# Minibinder mutations against a VapC family toxin

The target was a type II toxin-antitoxin system VapC family toxin from Bacteria candidate phyla.

Target sequence: MGEIEVRILATLRKYHFVGVDTMGFIYHFEKNENYQPFTTVLFDSIESGAIKAVTSIITLLEVLVRPKKERNKHLVEEYKFLLQTFPNLEMVSLDEKTADIASSLRAEYNIKTGDAFQVASSILAGAKAFVTNEPSLKRIDRLDIIIMKEVLGI

Starting binder sequence: MRERIRKFMEYARSFQEAHVEHIEEMIREGASDEELFREFKHFAEIMLRYLPGHLRQLEEELRRQQQ

Predicted structure:
């Protein structure tokens, strides 16, 4: 295991249970070269059970947009399968409880609705950190915010 | 337990059905044996990638129920 992968693992294992933003899944599914060192460690850790993860059902919405625009039925079903059967991953629905937390986040931190629901889903589920690539979320102090590009040094 | 198994089987069926449709389309369009193998390999790799972790998760849940 290389130095960067060790650092990423050490960061993630501090929390045991993390929320994961849509971009974490996009980078993973598309094997983004710049973020693959992070997403490989993240998703291997979730698959093995070394950590648990949560994401909002908004992640499902967002990952399916491009395959649907392209009318790529098999990729749509592939992403549904991957996201909905991934071991040790919880997907949180949007309901009244989630909306209540999300509204507080928007009122306090002035963040976008989608981001508010993602973070609210993590808070509701009891996650200790939230993995994202959106720097503006760092002002949230309800849980720790892990910025993928900062951990990677890019 | 029951719901996790039901969901996995439901999503696996939908994924498999979509893969079958894709393979048939490739055949109609004249795909080579190599192209067909690569598509099947992709399908198989996805199934093999996630099934072991799912199984471990279910075994852990069953073990907790027996304590």
């Amino acid at each position: 295991m290389g130095e960067i992968e060790v650092r990423i693992l050490a960061t993630l294992r501090k929390y045991h249970f993390v929320g994961v933003d849509t971009m974490g899944f996009i980078y993973h599914f598309e094997k983004n070269e710049n973020y693959q060192p992070f997403t490989t460690v993240l998703f291997d850790s979730i698959e093995s059970g070394a950590i648990k993860a949560v994401t909002s059902i908004i992640t499902l919405l967002e990952v399916l947009v491009r395959p649907k625009k392209e009318r790529n039925k098999h990729l749509v079903e592939e992403y549904k399968f991957l996201l909905q059967t991934f071991p040790n991953l919880e997907m949180v629905s949007l309901d009244e409880k989630t909306a209540d937390i999300a509204s507080s986040l928007r009122a306090e931190y002035n963040i976008k609705t989608g981001d508010a629901f993602q973070v609210a889903s993590s808070i509701l589920a009891g996650a200790k950190a939230f993995v994202t690539n959106e720097p503006s979320l760092k002002r949230i102090d309800r849980l720790d915010i892990i910025i993928m590009k900062e951990v990677l040094g890019i | 337990m029951r719901e996790r198994i039901r969901k996995f089987m439901e999503y696996a069926r939908s994924f498999q059905e979509a893969h079958v449709e894709h393979i048939e389309e490739m055949i109609r369009e004249g795909a080579s044996d190599e192209e067909l193998f690569r598509e099947f390999k992709h399908f198989a790799e996805i199934m093999l990638r996630y099934l072991p972790g799912h199984l471990r998760q279910l075994e852990e849940e069953l073990r907790r129920q027996q304590q």

All structures and effects on binding were predicted rather than measured, so they are plausible estimates at best.

## Mutant 1

A18M + H22N came out behind the starting design in the prediction. On the binder's first helix, A18 had rested against target H74 and E77, and H22 against H74. The mutant could not be placed reliably on the target, so its contacts offered no explanation. The starting design remained the parent.

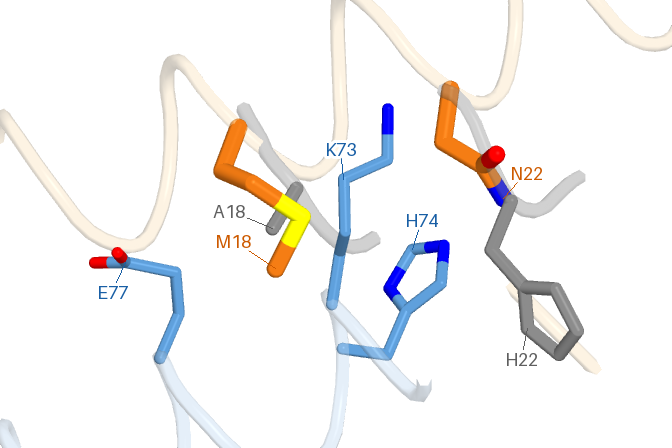
A18M + H22N near target K73, H74 and E77, with old side chains gray, new ones orange and target residues blue. The close-ups each come from a single predicted structure, whose polar contacts are dashed; a bond that most other predictions lack is treated as absent in the text.

## Mutant 2

S14D + G53H + Q57S finished about level with the parent and was not kept. Binder H53 leaned on target E47 and P87, but hydrogen bonds to target E47 and N88 disappeared, as did binder R56's salt bridge. D14 also put a negative charge near target E77. Gains and losses may have cancelled.

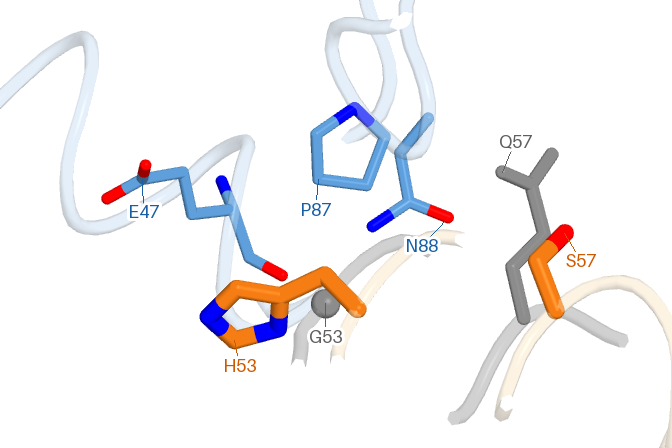
G53H + Q57S beside target E47, P87 and N88.

## Mutant 3

F15Y + Y50M came out ahead in the prediction and became the parent. Binder Y15 kept the ring's contacts with target E78 and F81, reached E77 and hydrogen-bonded to E78, whose carboxylate is a natural partner for a hydroxyl. On the second helix, flexible M50 retained target L82, F86 and P87 and added F81. Either change could have outweighed the loss of binder R56's salt bridge.

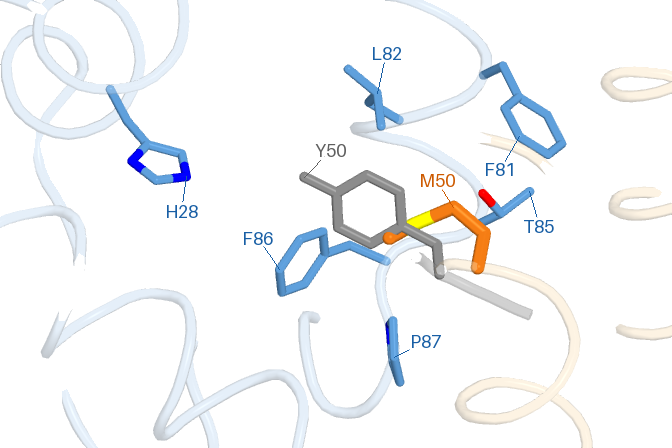
Y50M among target F81, L82, F86 and P87.

## Mutant 4

With E21I + G53V + Q57S, the prediction hardly moved, and the parent stayed. Binder V53 gained packing against target E47 and P87. In exchange, nonpolar I21 gave up the salt bridge to target K73, and the shorter S57 lost the hydrogen bond to the backbone of target N88.

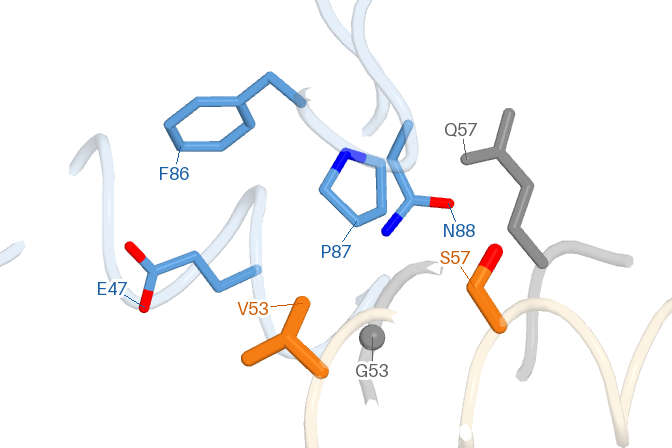
G53V + Q57S near target E47, P87 and N88.

## Mutant 5

Y11R + Q57N roughly tied with the parent and was set aside. Binder R11 hydrogen-bonded to the backbone of target Q84 and added contact with T85, while N57 bonded to target N88's side chain instead of its backbone. Elsewhere, binder E21 lost its salt bridge to target K73, possibly offsetting any gain.

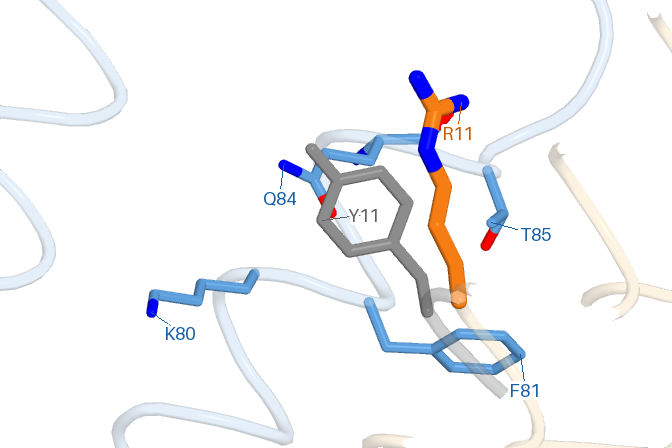
Y11R beside target K80, F81, Q84 and T85.

## Mutant 6

Y11D + Y15F + Q57E fell behind in the prediction. Binder D11 lost the hydrogen bond to target Q84, and F15, lacking the hydroxyl, lost the one to target E78. E57 kept the glutamine's contacts. The missing bonds were a plausible cause, as was extra negative charge facing an acidic surface.

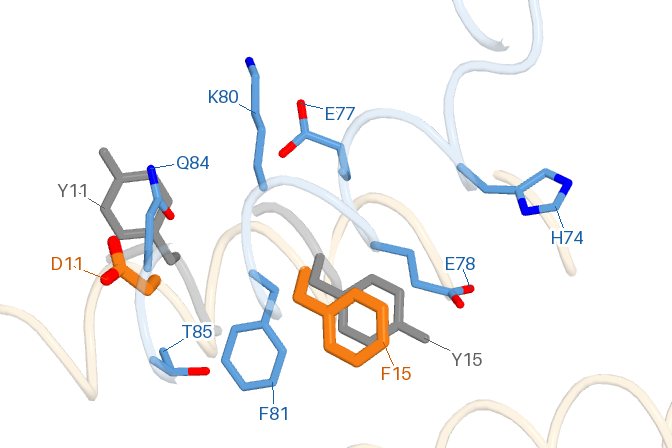
Y11D + Y15F against target E77, E78, F81 and Q84.

## Mutant 7

H22Y + P52E + Q57N came out far ahead in the prediction and was carried forward. Binder Y22 lay against target H74, as the histidine had, and N57 again bonded to target N88's side chain. E52 had no lasting target contact, but removing a proline may have steadied the second helix. Contacts alone did not explain so large a gain, and no mutation could be credited separately.

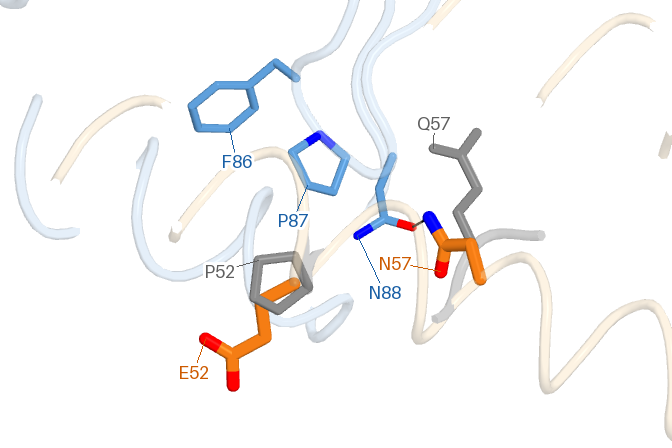
P52E + Q57N with target F86, P87 and N88.

## Mutant 8

The prediction put Y11R + E39Q + F40H + H54F ahead, making it the new parent. Binder R11 kept the tyrosine's packing against target F81, Q84 and T85 and added a hydrogen bond to the Q84 backbone. Binder A12 regained target F81, while Q39, H40 and F54 at most grazed the target. Arginine made the clearest new contact, though it had brought no net gain in mutant 5.

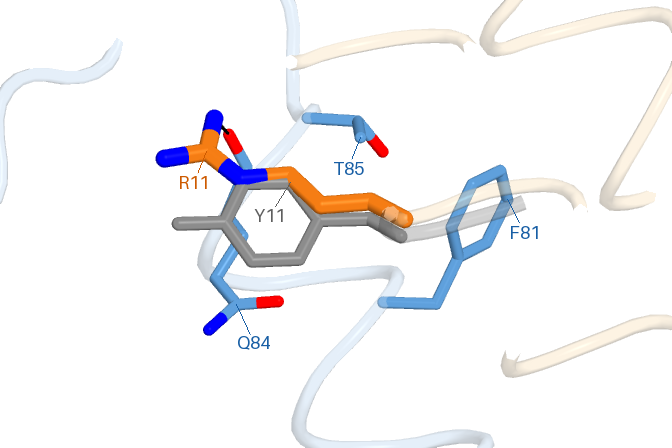
Y11R against target F81, Q84 and T85.

## Mutant 9

R11N + Y15W + Y22W + R56Q ended up behind the parent in the prediction. Both tryptophans kept the tyrosines' packing partners, but binder W15 made no hydrogen bond to target E78. The shorter N11 and Q56 lost their bonds to the target backbone at Q84 and E47, respectively. Larger rings apparently did not compensate for these polar contacts.

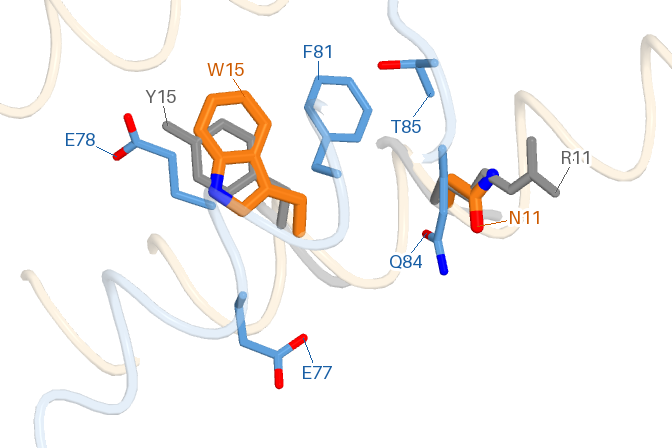
R11N + Y15W near target E78, F81 and Q84.

## Mutant 10

Y15F + M50Y + N57E landed far behind in the prediction. Binder F15 lost the hydrogen bond to target E78, Y50 no longer touched target P87, and E57 bonded to target N88's backbone instead of its side chain. The set reversed both mutations of mutant 3, supporting their value without separating their effects.

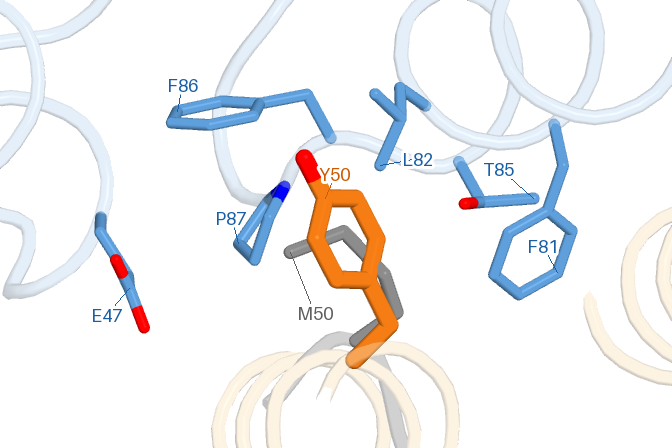
M50Y among target F81, L82, T85, F86 and P87.

## Mutant 11

E21W + Y22H + M50N + R56H also came out far behind. Binder N50 hydrogen-bonded to target T85 but lost L82, F86 and P87, suggesting that a short polar residue suited this hydrophobic patch poorly. H22 still met target H74, but W21 traded the salt bridge with target K73 for packing, and H56 let go of target E47.

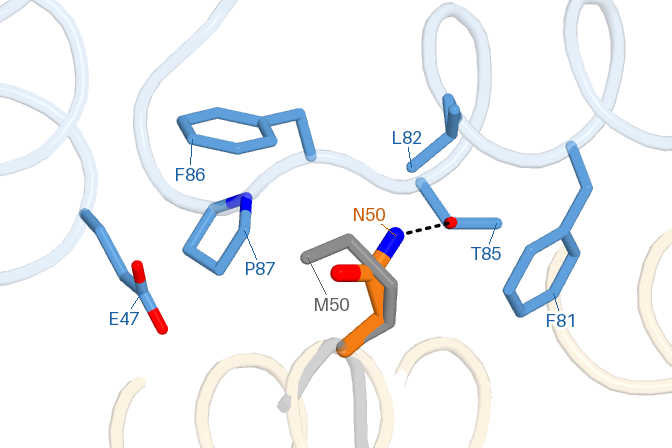
M50N beside target F81, L82, T85 and F86.

## Mutant 12

In the prediction, R11M + Y15A finished behind the parent. Binder M11 preserved the arginine's packing but could not donate its hydrogen bond to target Q84. A15 touched only target F81, giving up E77 and E78. Both positions seemed to benefit from a polar tip on a sizeable side chain.

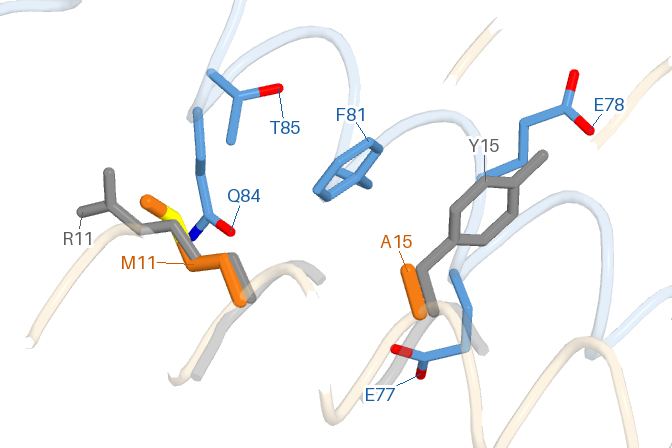
R11M + Y15A with target E77, E78, F81 and Q84.

## Mutant 13

R49L + R56Q dropped far behind in the prediction. Binder L49 still touched target E47 but could not form the salt bridge, and Q56 lost the bond to that residue's backbone. The bond between binder N57 and target N88 went too. Removing two positive charges beside an acidic residue probably contributed.

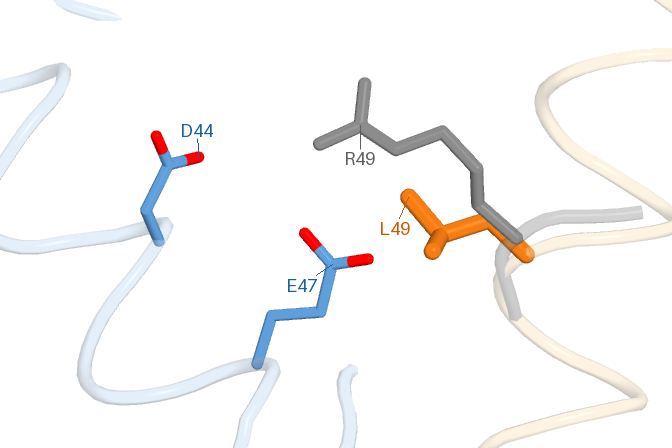
R49L near target D44 and E47.

## Mutant 14

The prediction left Y15L + A18Y + R49Y far behind. In the parent, binder Y15 had hydrogen-bonded to target E78, A18 had sat against target E77, and R49 had paired with target E47. No dependable binding arrangement emerged for the mutant, so lost polar contacts and crowding at position 18 were only possible explanations.

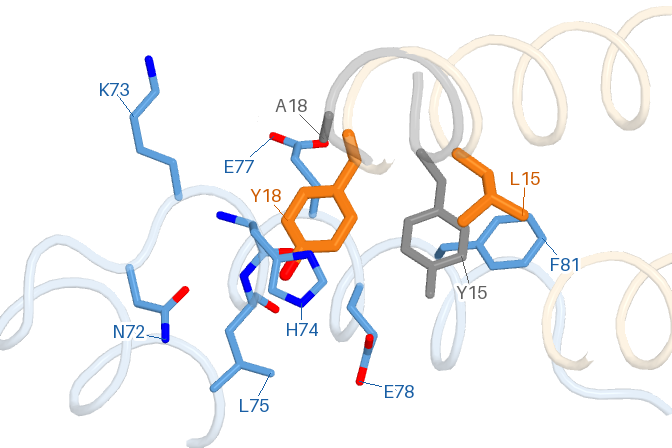
Y15L + A18Y overlaid on the parent's pose, near target H74, E77, E78 and F81.

## Mutant 15

R11E + Y15L + A18V + M47F came out far behind in the prediction. Binder R11, Y15 and M47 had all touched target F81, with A18 against target E77. The mutant's placement was again uncertain, though reshaping so much of the surface around F81 may have spoiled the fit.

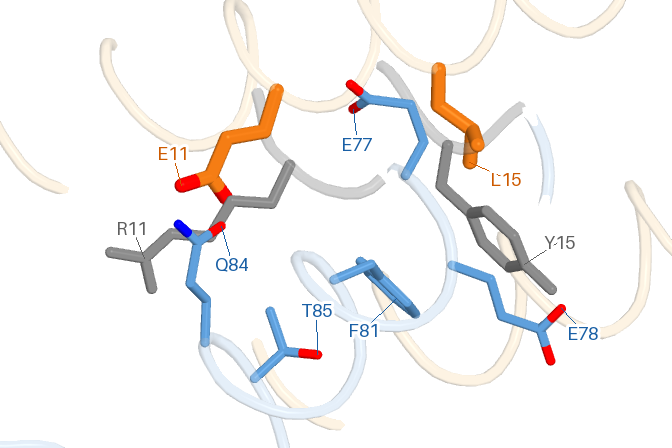
R11E + Y15L with target E78, F81 and Q84.

## Mutant 16

Y15F + A18M + M50Q trailed far behind the parent in the prediction. Binder M18 added contacts with target K73 and H74, and Q50 hydrogen-bonded to target T85 and the L82 backbone. However, Q50 lost packing against target L82 and P87, and F15 lost the bond to target E78. The new contacts apparently counted for less than the old.

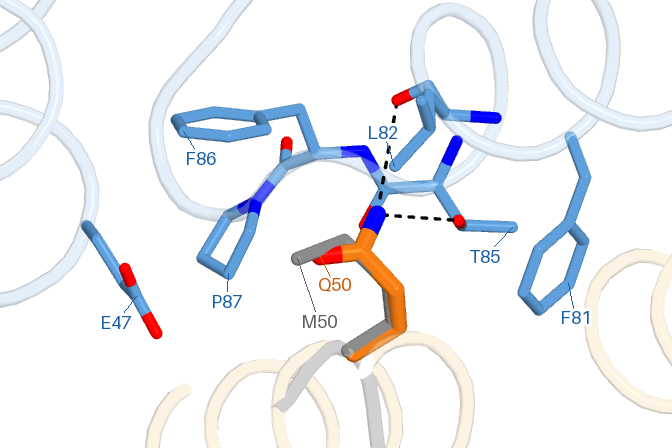
M50Q among target F81, L82, T85, F86 and P87.

## Mutant 17

Q39S + H42K + G53W came out behind in the prediction. Binder K42 replaced histidine's packing and hydrogen bond at target E78 with a salt bridge, while position 39 lost only a glancing contact. W53 spread over target E47, S48 and P87 and hydrogen-bonded to E47, but binder R56 lost its own bond there. The indole may have displaced a useful contact, or lysine may have fitted less well.

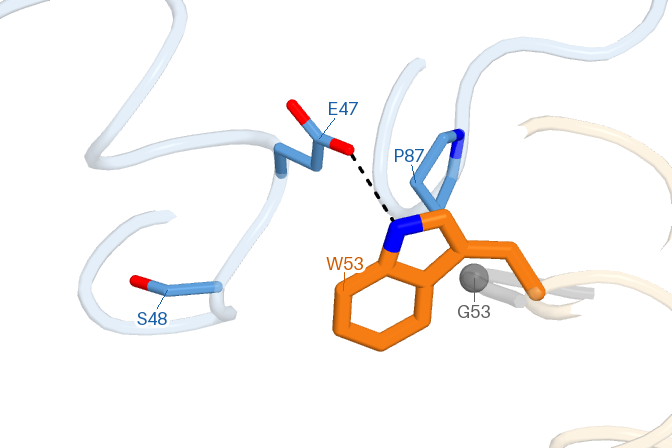
G53W against target E47, S48 and P87.

## The best design and what the predictions favored

Mutant 8 was the best overall, far ahead of the start in the prediction and with a confidently modelled interface. It carried Y11R + F15Y + H22Y + E39Q + F40H + Y50M + P52E + H54F + Q57N.

Final sequence: MRERIRKFMERARSYQEAHVEYIEEMIREGASDEELFRQHKHFAEIMLRMLEGFLRNLEEELRRQQQ

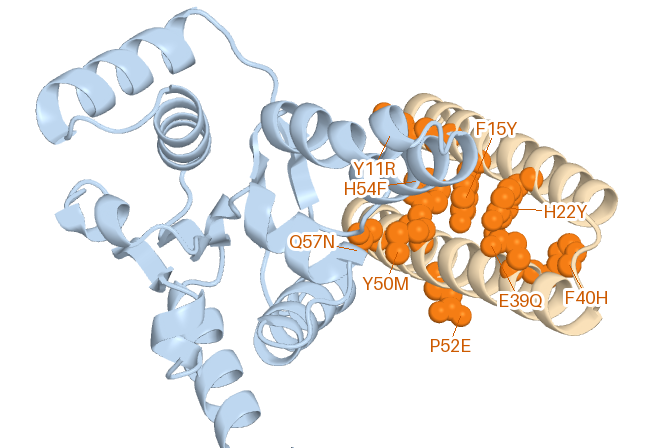
The final complex, with the target pale blue, the binder pale orange and side chains changed from the start as orange spheres.

The predictions favored a nonpolar center around target F81, supplied by binder A12, I46, M47 and M50. Methionine at 50 also covered target L82, T85, F86 and P87. Beside this center, binder Y15 and H42 each combined ring packing with a hydrogen bond to target E78.

Around the edge, the favored binder offered R11 to the backbone of target Q84, R49 and R56 to target E47, N57 to target N88, and E21 to target K73. Binder Y22, against target H74, and the removal of proline at 52 both belonged to the largest step forward.

Mutations always came in groups, so individual preferences remained inferences. The predictions disfavored sets that replaced binder Y15, put a polar amide at 50, enlarged A18 or replaced R49 or R56. Added bulk at 53 made new contacts but never accompanied a predicted gain.